# Substitutions in a minibinder against a VapC family toxin

The target was a type II toxin-antitoxin system VapC family toxin from Armatimonas sp.

Target sequence: MPTEPNYLLDTNILSLIFRGTAPLTLQSKISQTLPTHCFICSVTIQEMMKGRLAQISKAEDPKFKLSLWKQHELFVRTFQDLHTFQALLYDEASDRVFAAMSNAQRRKGVSDCRIAACAISHGYVLVTHNTNDFTGIPGLTVEDWTIEPASGFPQSAGMA

Starting minibinder: MKENFRRLLGRFKILIRIRKRQGDSPDEIRAFFEKTIEEHFKRGVLTEEEKEEALKFVKKRAK

Predicted starting complex, target first:
Amino acid sequence: MPTEPNYLLDTNILSLIFRGTAPLTLQSKISQTLPTHCFICSVTIQEMMKGRLAQISKAEDPKFKLSLWKQHELFVRTFQDLHTFQALLYDEASDRVFAAMSNAQRRKGVSDCRIAACAISHGYVLVTHNTNDFTGIPGLTVEDWTIEPASGFPQSAGMA
Amino acid sequence: MKENFRRLLGRFKILIRIRKRQGDSPDEIRAFFEKTIEEHFKRGVLTEEEKEEALKFVKKRAK
């Protein structure tokens, strides 16, 4: 109880932050959480940078009417912003947890399951806006920082 | 001036950018982060020097 948990932010939470659409509850939670307890998975880093590279490629095709210099600017900004969070490596232990998940769970979203596996293998609390995507995964604790918490009670996924 | 403090300022930079996009004035931005900085200081997360540096950082970037 005196020890704060370690948090792992999922890709959708980080997208809300970087797009500038994060609701105030998420902003407040991010500002209040200690930097030493707030992580992002290497799978999330992979997904965010893949998206930026895709936008650059799209901008190189004049058909899409995207500004190439703006996409390079966003690429650098995303790269820099990712460094404000500690990285949690998708390691061998995470890989074993992922391999033990059911096929039904993996069909719901392979990347989500890899991120969940990182959280489980390290005992981190997964922060997500889509708690339904993680229903029924044993050993996973989930919080949704996009909704107002009840006073004095931490939010938990009622579906665990 | 350590890694944790630099990460905190980096998170403030991102959050200030969000607050500006959502239409907050410089005064509203400063008020939001002054409260957060004071809470971190009272929790022992920030030294007095780090608190003053964070306040200056927010004031400069809220413009």

All structures and binding outcomes described here were computed by a predictive model, not measured.

## Step 1. I14K

I14K, in the binder's first helix, weakened predicted binding. Ile14 had packed against target Asp81 and Thr84. Lysine reached target Ile17 and Phe18 and formed a salt bridge with Asp81, but binder Arg17 lost its own bridge to that aspartate. The new charge may simply have displaced an existing ion pair while giving up the packing on Thr84.

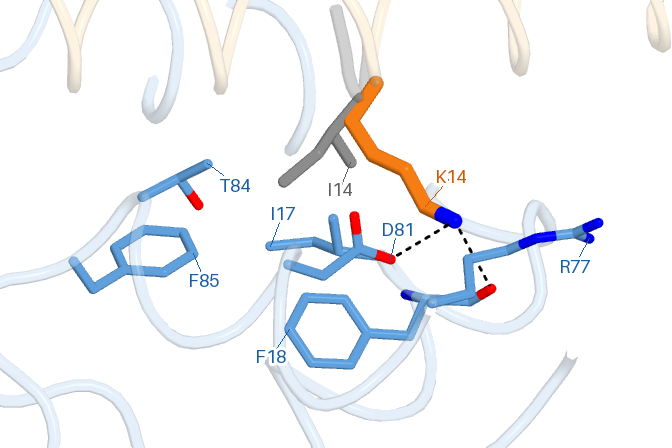
I14K near target Phe18, Asp81 and Thr84, with the old side chain gray, the new one orange and target residues blue. Throughout, dashed lines are the polar contacts of just the one model drawn; the text goes by what most predictions agree on, which may be fewer bonds.

## Step 2. R19W

With R19W, also in the first helix, computed binding went down. Tryptophan hydrogen-bonded to target Gln27 as arginine had, but binder Gln22 lost its bonds to target Gln27 and the Ala22 backbone. The bulky ring may have disturbed its neighbours, although the contacts did not establish the cause.

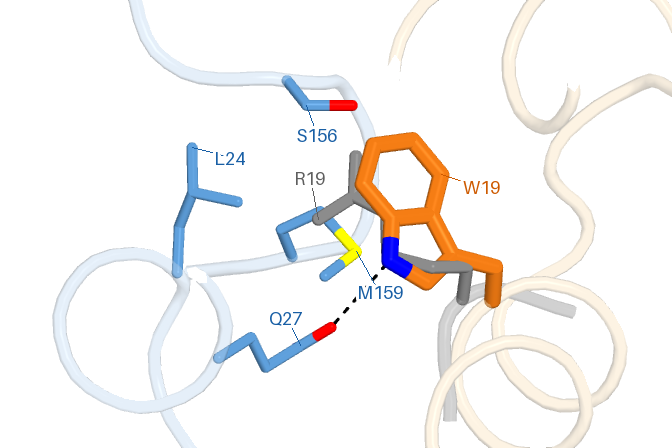
R19W with target Leu24, Gln27, Ser156 and Met159.

## Step 3. L8M and L15Q

The first-helix pair L8M and L15Q scored far below the baseline. Methionine preserved the packing of Leu8 on target Pro35. Leu15 had rested on target Gln27, Ile30 and Ser31, whereas glutamine hydrogen-bonded to Ser31 and the Gln27 backbone. Those bonds probably repaid little of the cost of burying a polar amide, though the two substitutions were not separated.

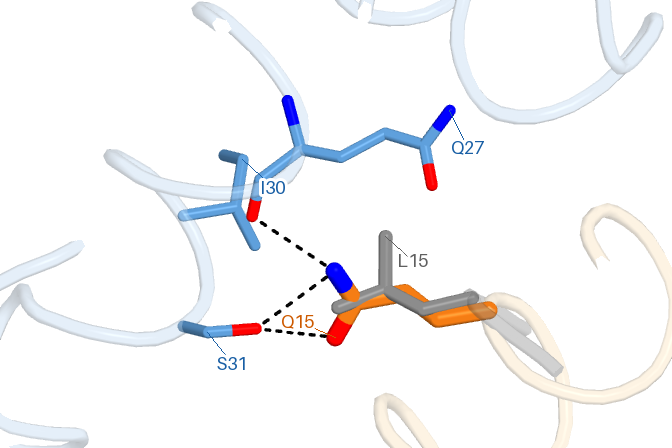
L15Q beside target Gln27, Ile30 and Ser31.

## Step 4. T36D

T36D, in the second helix, left predicted binding about the same, and the baseline stood. Aspartate retained the threonine's packing on target Ser31 and added a hydrogen bond to it. Such a bond may gain little when water can satisfy the same groups.

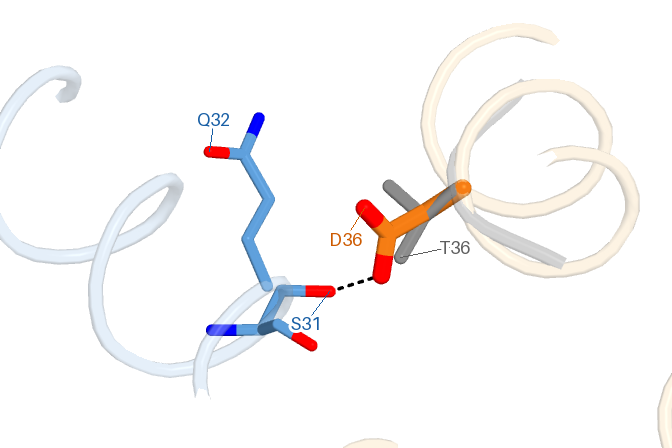
T36D beside target Ser31 and Gln32.

## Step 5. Q22M

The first-helix substitution Q22M scored level with the baseline and was not kept. Gln22 had hydrogen-bonded to target Gln27 and the backbone of Gly20 and Ala22; methionine packed on target Leu24 instead. Nonpolar contact apparently could stand in for those bonds.

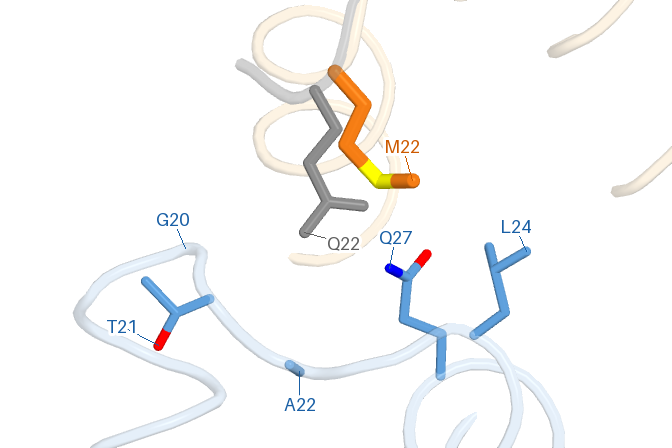
Q22M near target Gly20, Ala22, Leu24 and Gln27.

## Step 6. I18V and E28Q

Together, I18V and E28Q strengthened predicted binding and became the new baseline. In the first helix, valine touched the same target residues as isoleucine: Ile17, Gly20 and Gln27. Position 28, in the second helix, made no lasting target contact before or after.

Binder Arg7 gained contacts with target Pro35 and the Phe85 backbone, while binder Arg11 exchanged a backbone bond to target Thr33 for one to Cys38. The smaller valine may have let the helix settle differently, but neither substitution could be credited alone.

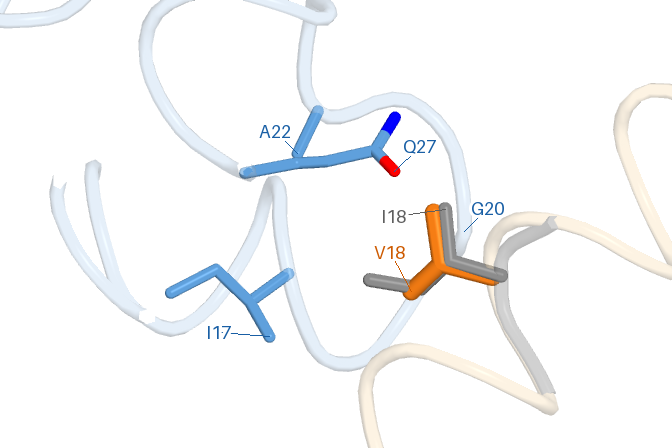
I18V among target Ile17, Gly20, Ala22 and Gln27.

## Step 7. L15R

L15R made the design far less likely to bind, by the model. Leucine had lain against the target helix bearing Gln27, Ile30 and Ser31, but with arginine the binder could not be placed reliably. A long, charged side chain was presumably hard to bury there, consistent with the result for glutamine.

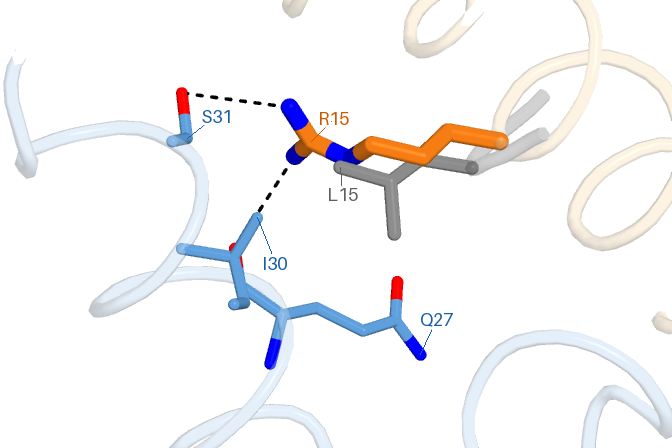
L15R with target Gln27, Ile30 and Ser31.

## Step 8. R11I

Computed binding went up with R11I, which was carried into the baseline. This first-helix arginine had hydrogen-bonded to the backbone of target Pro35, Cys38 and Thr84 and packed on Pro35, Cys38 and Phe85. Isoleucine kept only the packing on Pro35, while binder Arg7 acquired a bond to the Thr84 backbone.

A compact hydrophobic group against the proline ring probably cost less than immobilising an arginine and stripping it of water, especially as Arg7 could take over part of its role.

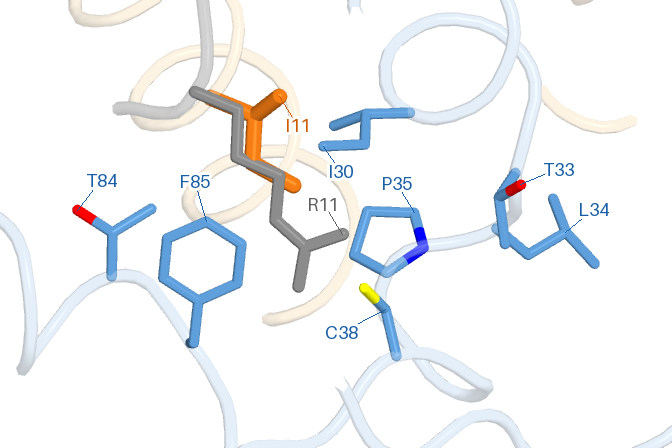
R11I near target Pro35, Cys38, Thr84 and Phe85.

## Step 9. L15M and R21L

Predicted binding was weaker when L15M and R21L were combined in the first helix. Methionine reached target Ile17 and Ile30 and stayed on Gln27, but lost the leucine's contact with Ser31. Binder Arg21 had bonded to the backbone of target Arg19 and packed on Gly20; leucine only grazed them. Either the more flexible methionine or the missing hydrogen bond could have been responsible.

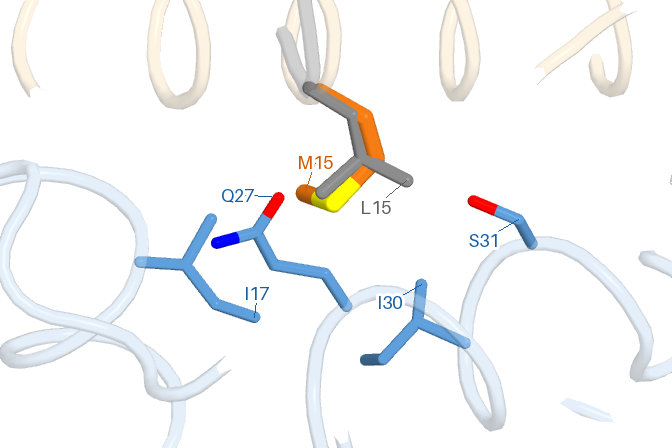
L15M among target Ile17, Gln27, Ile30 and Ser31.

## Step 10. D24Y and R61Q

D24Y with R61Q produced no clear change in computed binding, and neither was retained. In the binder's loop, tyrosine packed on target Leu24, whereas aspartate had made no stable contact. However, binder Phe32 lost its contact with that leucine, suggesting an even trade. Position 61, in the third helix, did not engage the target in either form.

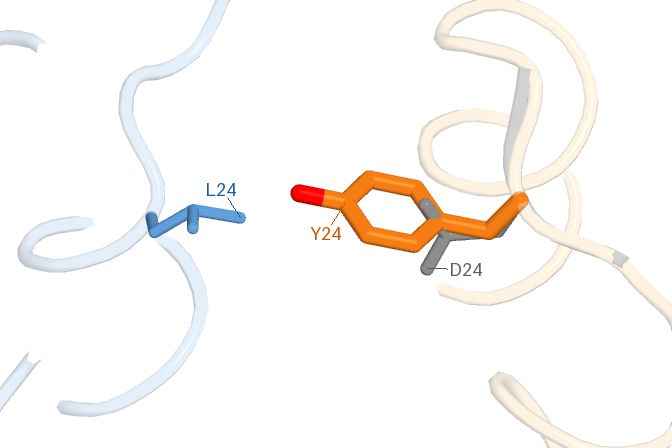
D24Y beside target Leu24.

## Step 11. R17K and R43Q

The design carrying R17K and R43Q scored below the baseline. In the first helix, lysine kept the salt bridge to target Asp81 but lost the arginine's packing on target Arg77, while remaining near its like charge. In the second helix, glutamine lost the bond from Arg43 to the target Gln32 backbone. Arginine's reach and flat guanidinium group may have mattered at either site.

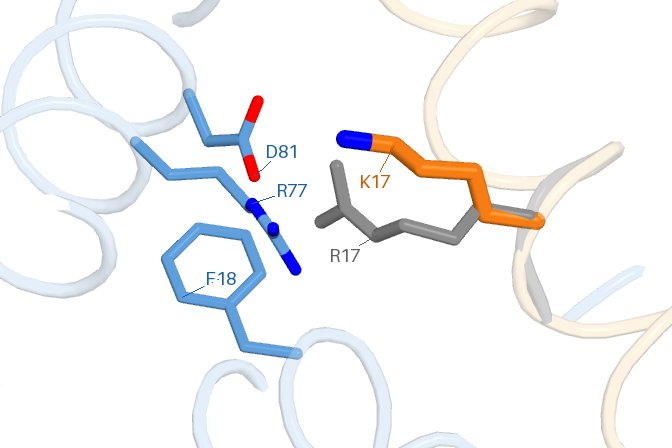
R17K with target Phe18, Arg77 and Asp81.

## Step 12. D24Y

On its own, D24Y left the design about as likely to bind, by the model, and was set aside. This time the tyrosine, like the aspartate, made no persistent target contact. Its earlier packing on target Leu24 therefore appeared incidental.

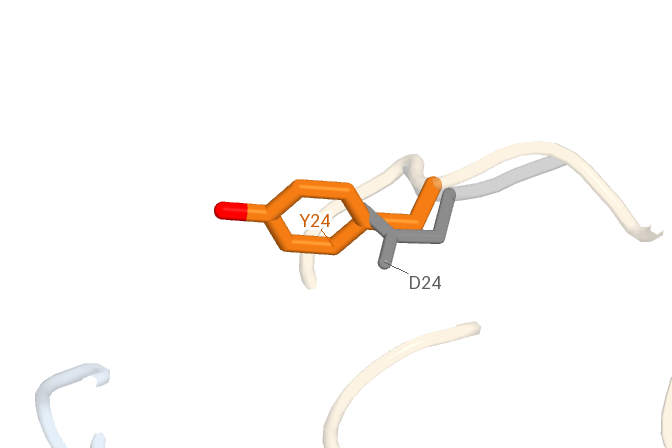
D24Y, with no target residue close enough to be drawn.

## Step 13. T36V

Predicted binding held steady with T36V, and the baseline was unchanged. Valine, similar to threonine in shape, packed on target Ser31 in the same way, and binder Glu39 gained packing on target Gln32. Taken with T36D, this suggested that the position accepted small side chains of differing polarity.

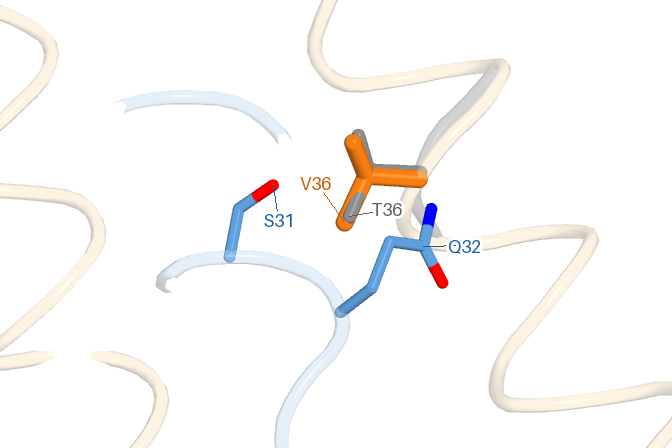
T36V beside target Ser31 and Gln32.

## Step 14. N4A

N4A, near the start of the first helix, scored about the same as the baseline and was not adopted. Asparagine had packed on target Pro35 and Thr36 and bonded to the latter's backbone; alanine scarcely reached either. Those contacts seemed dispensable, or were perhaps offset by alanine's preference for helices.

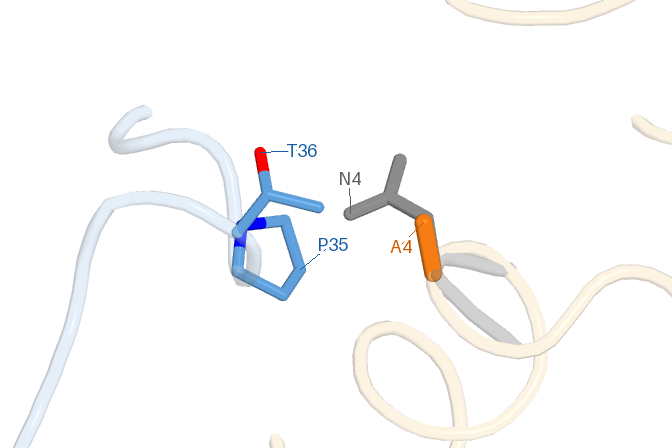
N4A near target Pro35 and Thr36.

## Step 15. I14V and F32K

Computed binding went down with I14V and F32K. Valine stayed on target Phe18 and Asp81 but no longer reached Thr84. In the second helix, Phe32 had covered target Leu24, Gln27 and Ser28, whereas lysine merely brushed Leu24. Both substitutions removed nonpolar packing, a plausible cause that could not be apportioned between them.

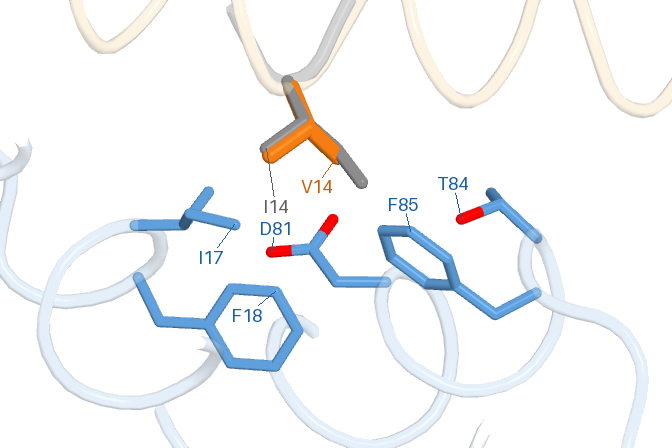
I14V near target Phe18, Asp81 and Thr84.

## Step 16. G10N and R17H

By the model, the first-helix pair G10N and R17H was less likely to bind. Asparagine packed on target Thr84, which glycine had hardly touched. The shorter, largely neutral histidine lost both the salt bridge to target Asp81 and the packing on Arg77, and binder Val18 lost contact with target Ile17. Removing Arg17 was the likelier cause, although it was never replaced alone.

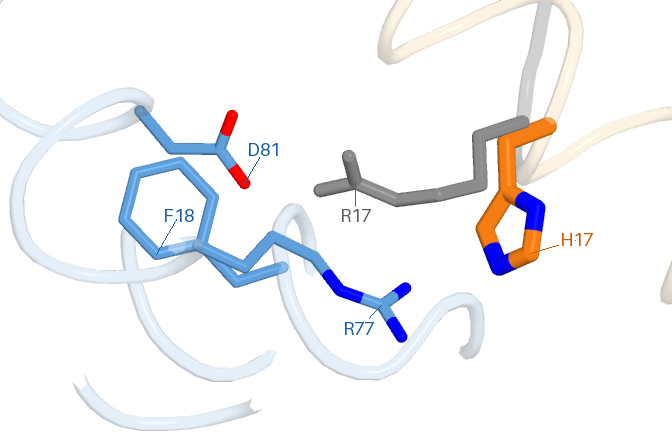
R17H with target Phe18, Arg77 and Asp81.

## Step 17. E39D

E39D, in the second helix, made little difference to predicted binding and was not carried forward. Aspartate preserved the glutamate's hydrogen bond to target Gln32 and also packed against it. Either length of acidic side chain apparently served.

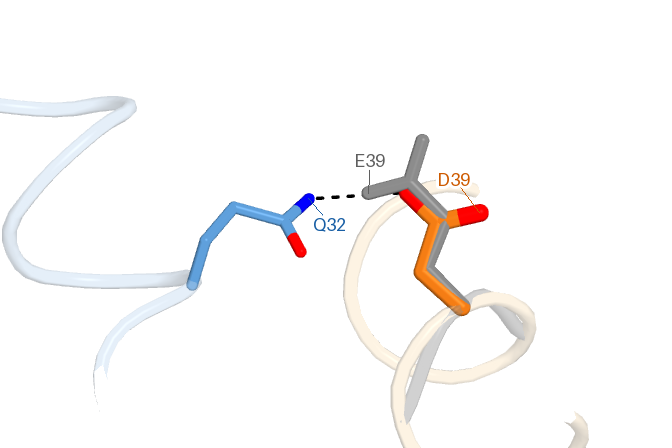
E39D beside target Gln32.

## Step 18. R21K

Computed binding was essentially unchanged by R21K, so arginine stayed. Lysine reproduced both the hydrogen bond to the target Arg19 backbone and the packing on Gly20. Unlike the leucine tried earlier, it offered the long, positively charged hydrogen-bond donor that this target loop seemed to favor.

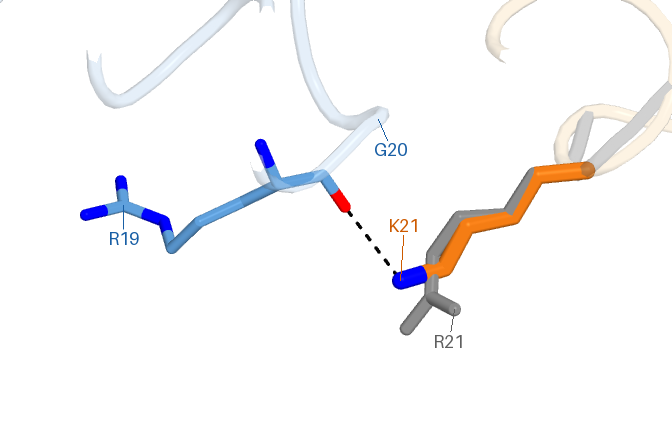
R21K beside target Arg19 and Gly20.

## The final design and the target's preferences

The best design was the baseline reached in step 8, carrying R11I, I18V and E28Q. It scored far above the starting design, and its interface was modelled with confidence.

Final sequence: MKENFRRLLGIFKILIRVRKRQGDSPDQIRAFFEKTIEEHFKRGVLTEEEKEEALKFVKKRAK

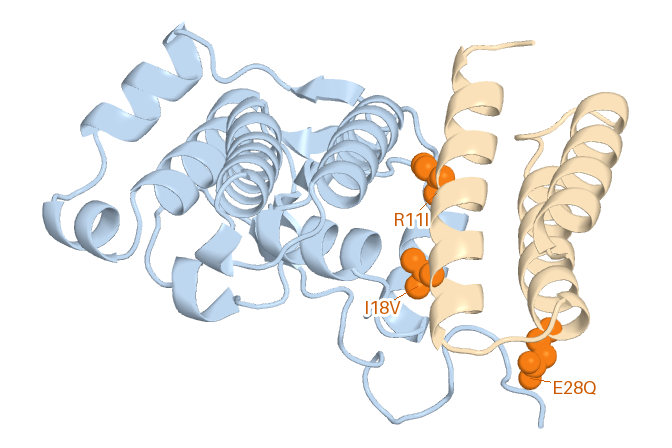
The final complex, with the target pale blue, the binder pale orange and side chains that differ from the start as orange spheres.

The predictions favored a hydrophobic face on the binder's first helix: Leu8 and Ile11 on target Pro35, Ile14 on Phe18 and Thr84, Leu15 on Gln27 and Ser31, and Val18 on Ile17 and Gly20. Binder Phe32 extended this surface over target Leu24. The clearest single gain came from isoleucine at position 11, while position 15 appeared the most demanding, since every variant that replaced its leucine scored lower.

Around that face, the model favored binder Arg17 paired with target Asp81, and long hydrogen-bond donors facing the target backbone: Arg7 at His83 to Phe85, arginine or lysine at position 21 at Arg19, and Arg43 at Gln32. Much of this support came from paired substitutions, and Arg7 was never varied. Binder positions 4, 22, 24, 36 and 39 tolerated the replacements tried.

The predictions argued against charged or polar side chains at binder position 15, lysine at 14, tryptophan at 19 and, less certainly, removal of the aromatic ring at 32. Extra hydrogen bonds did not by themselves strengthen predicted binding.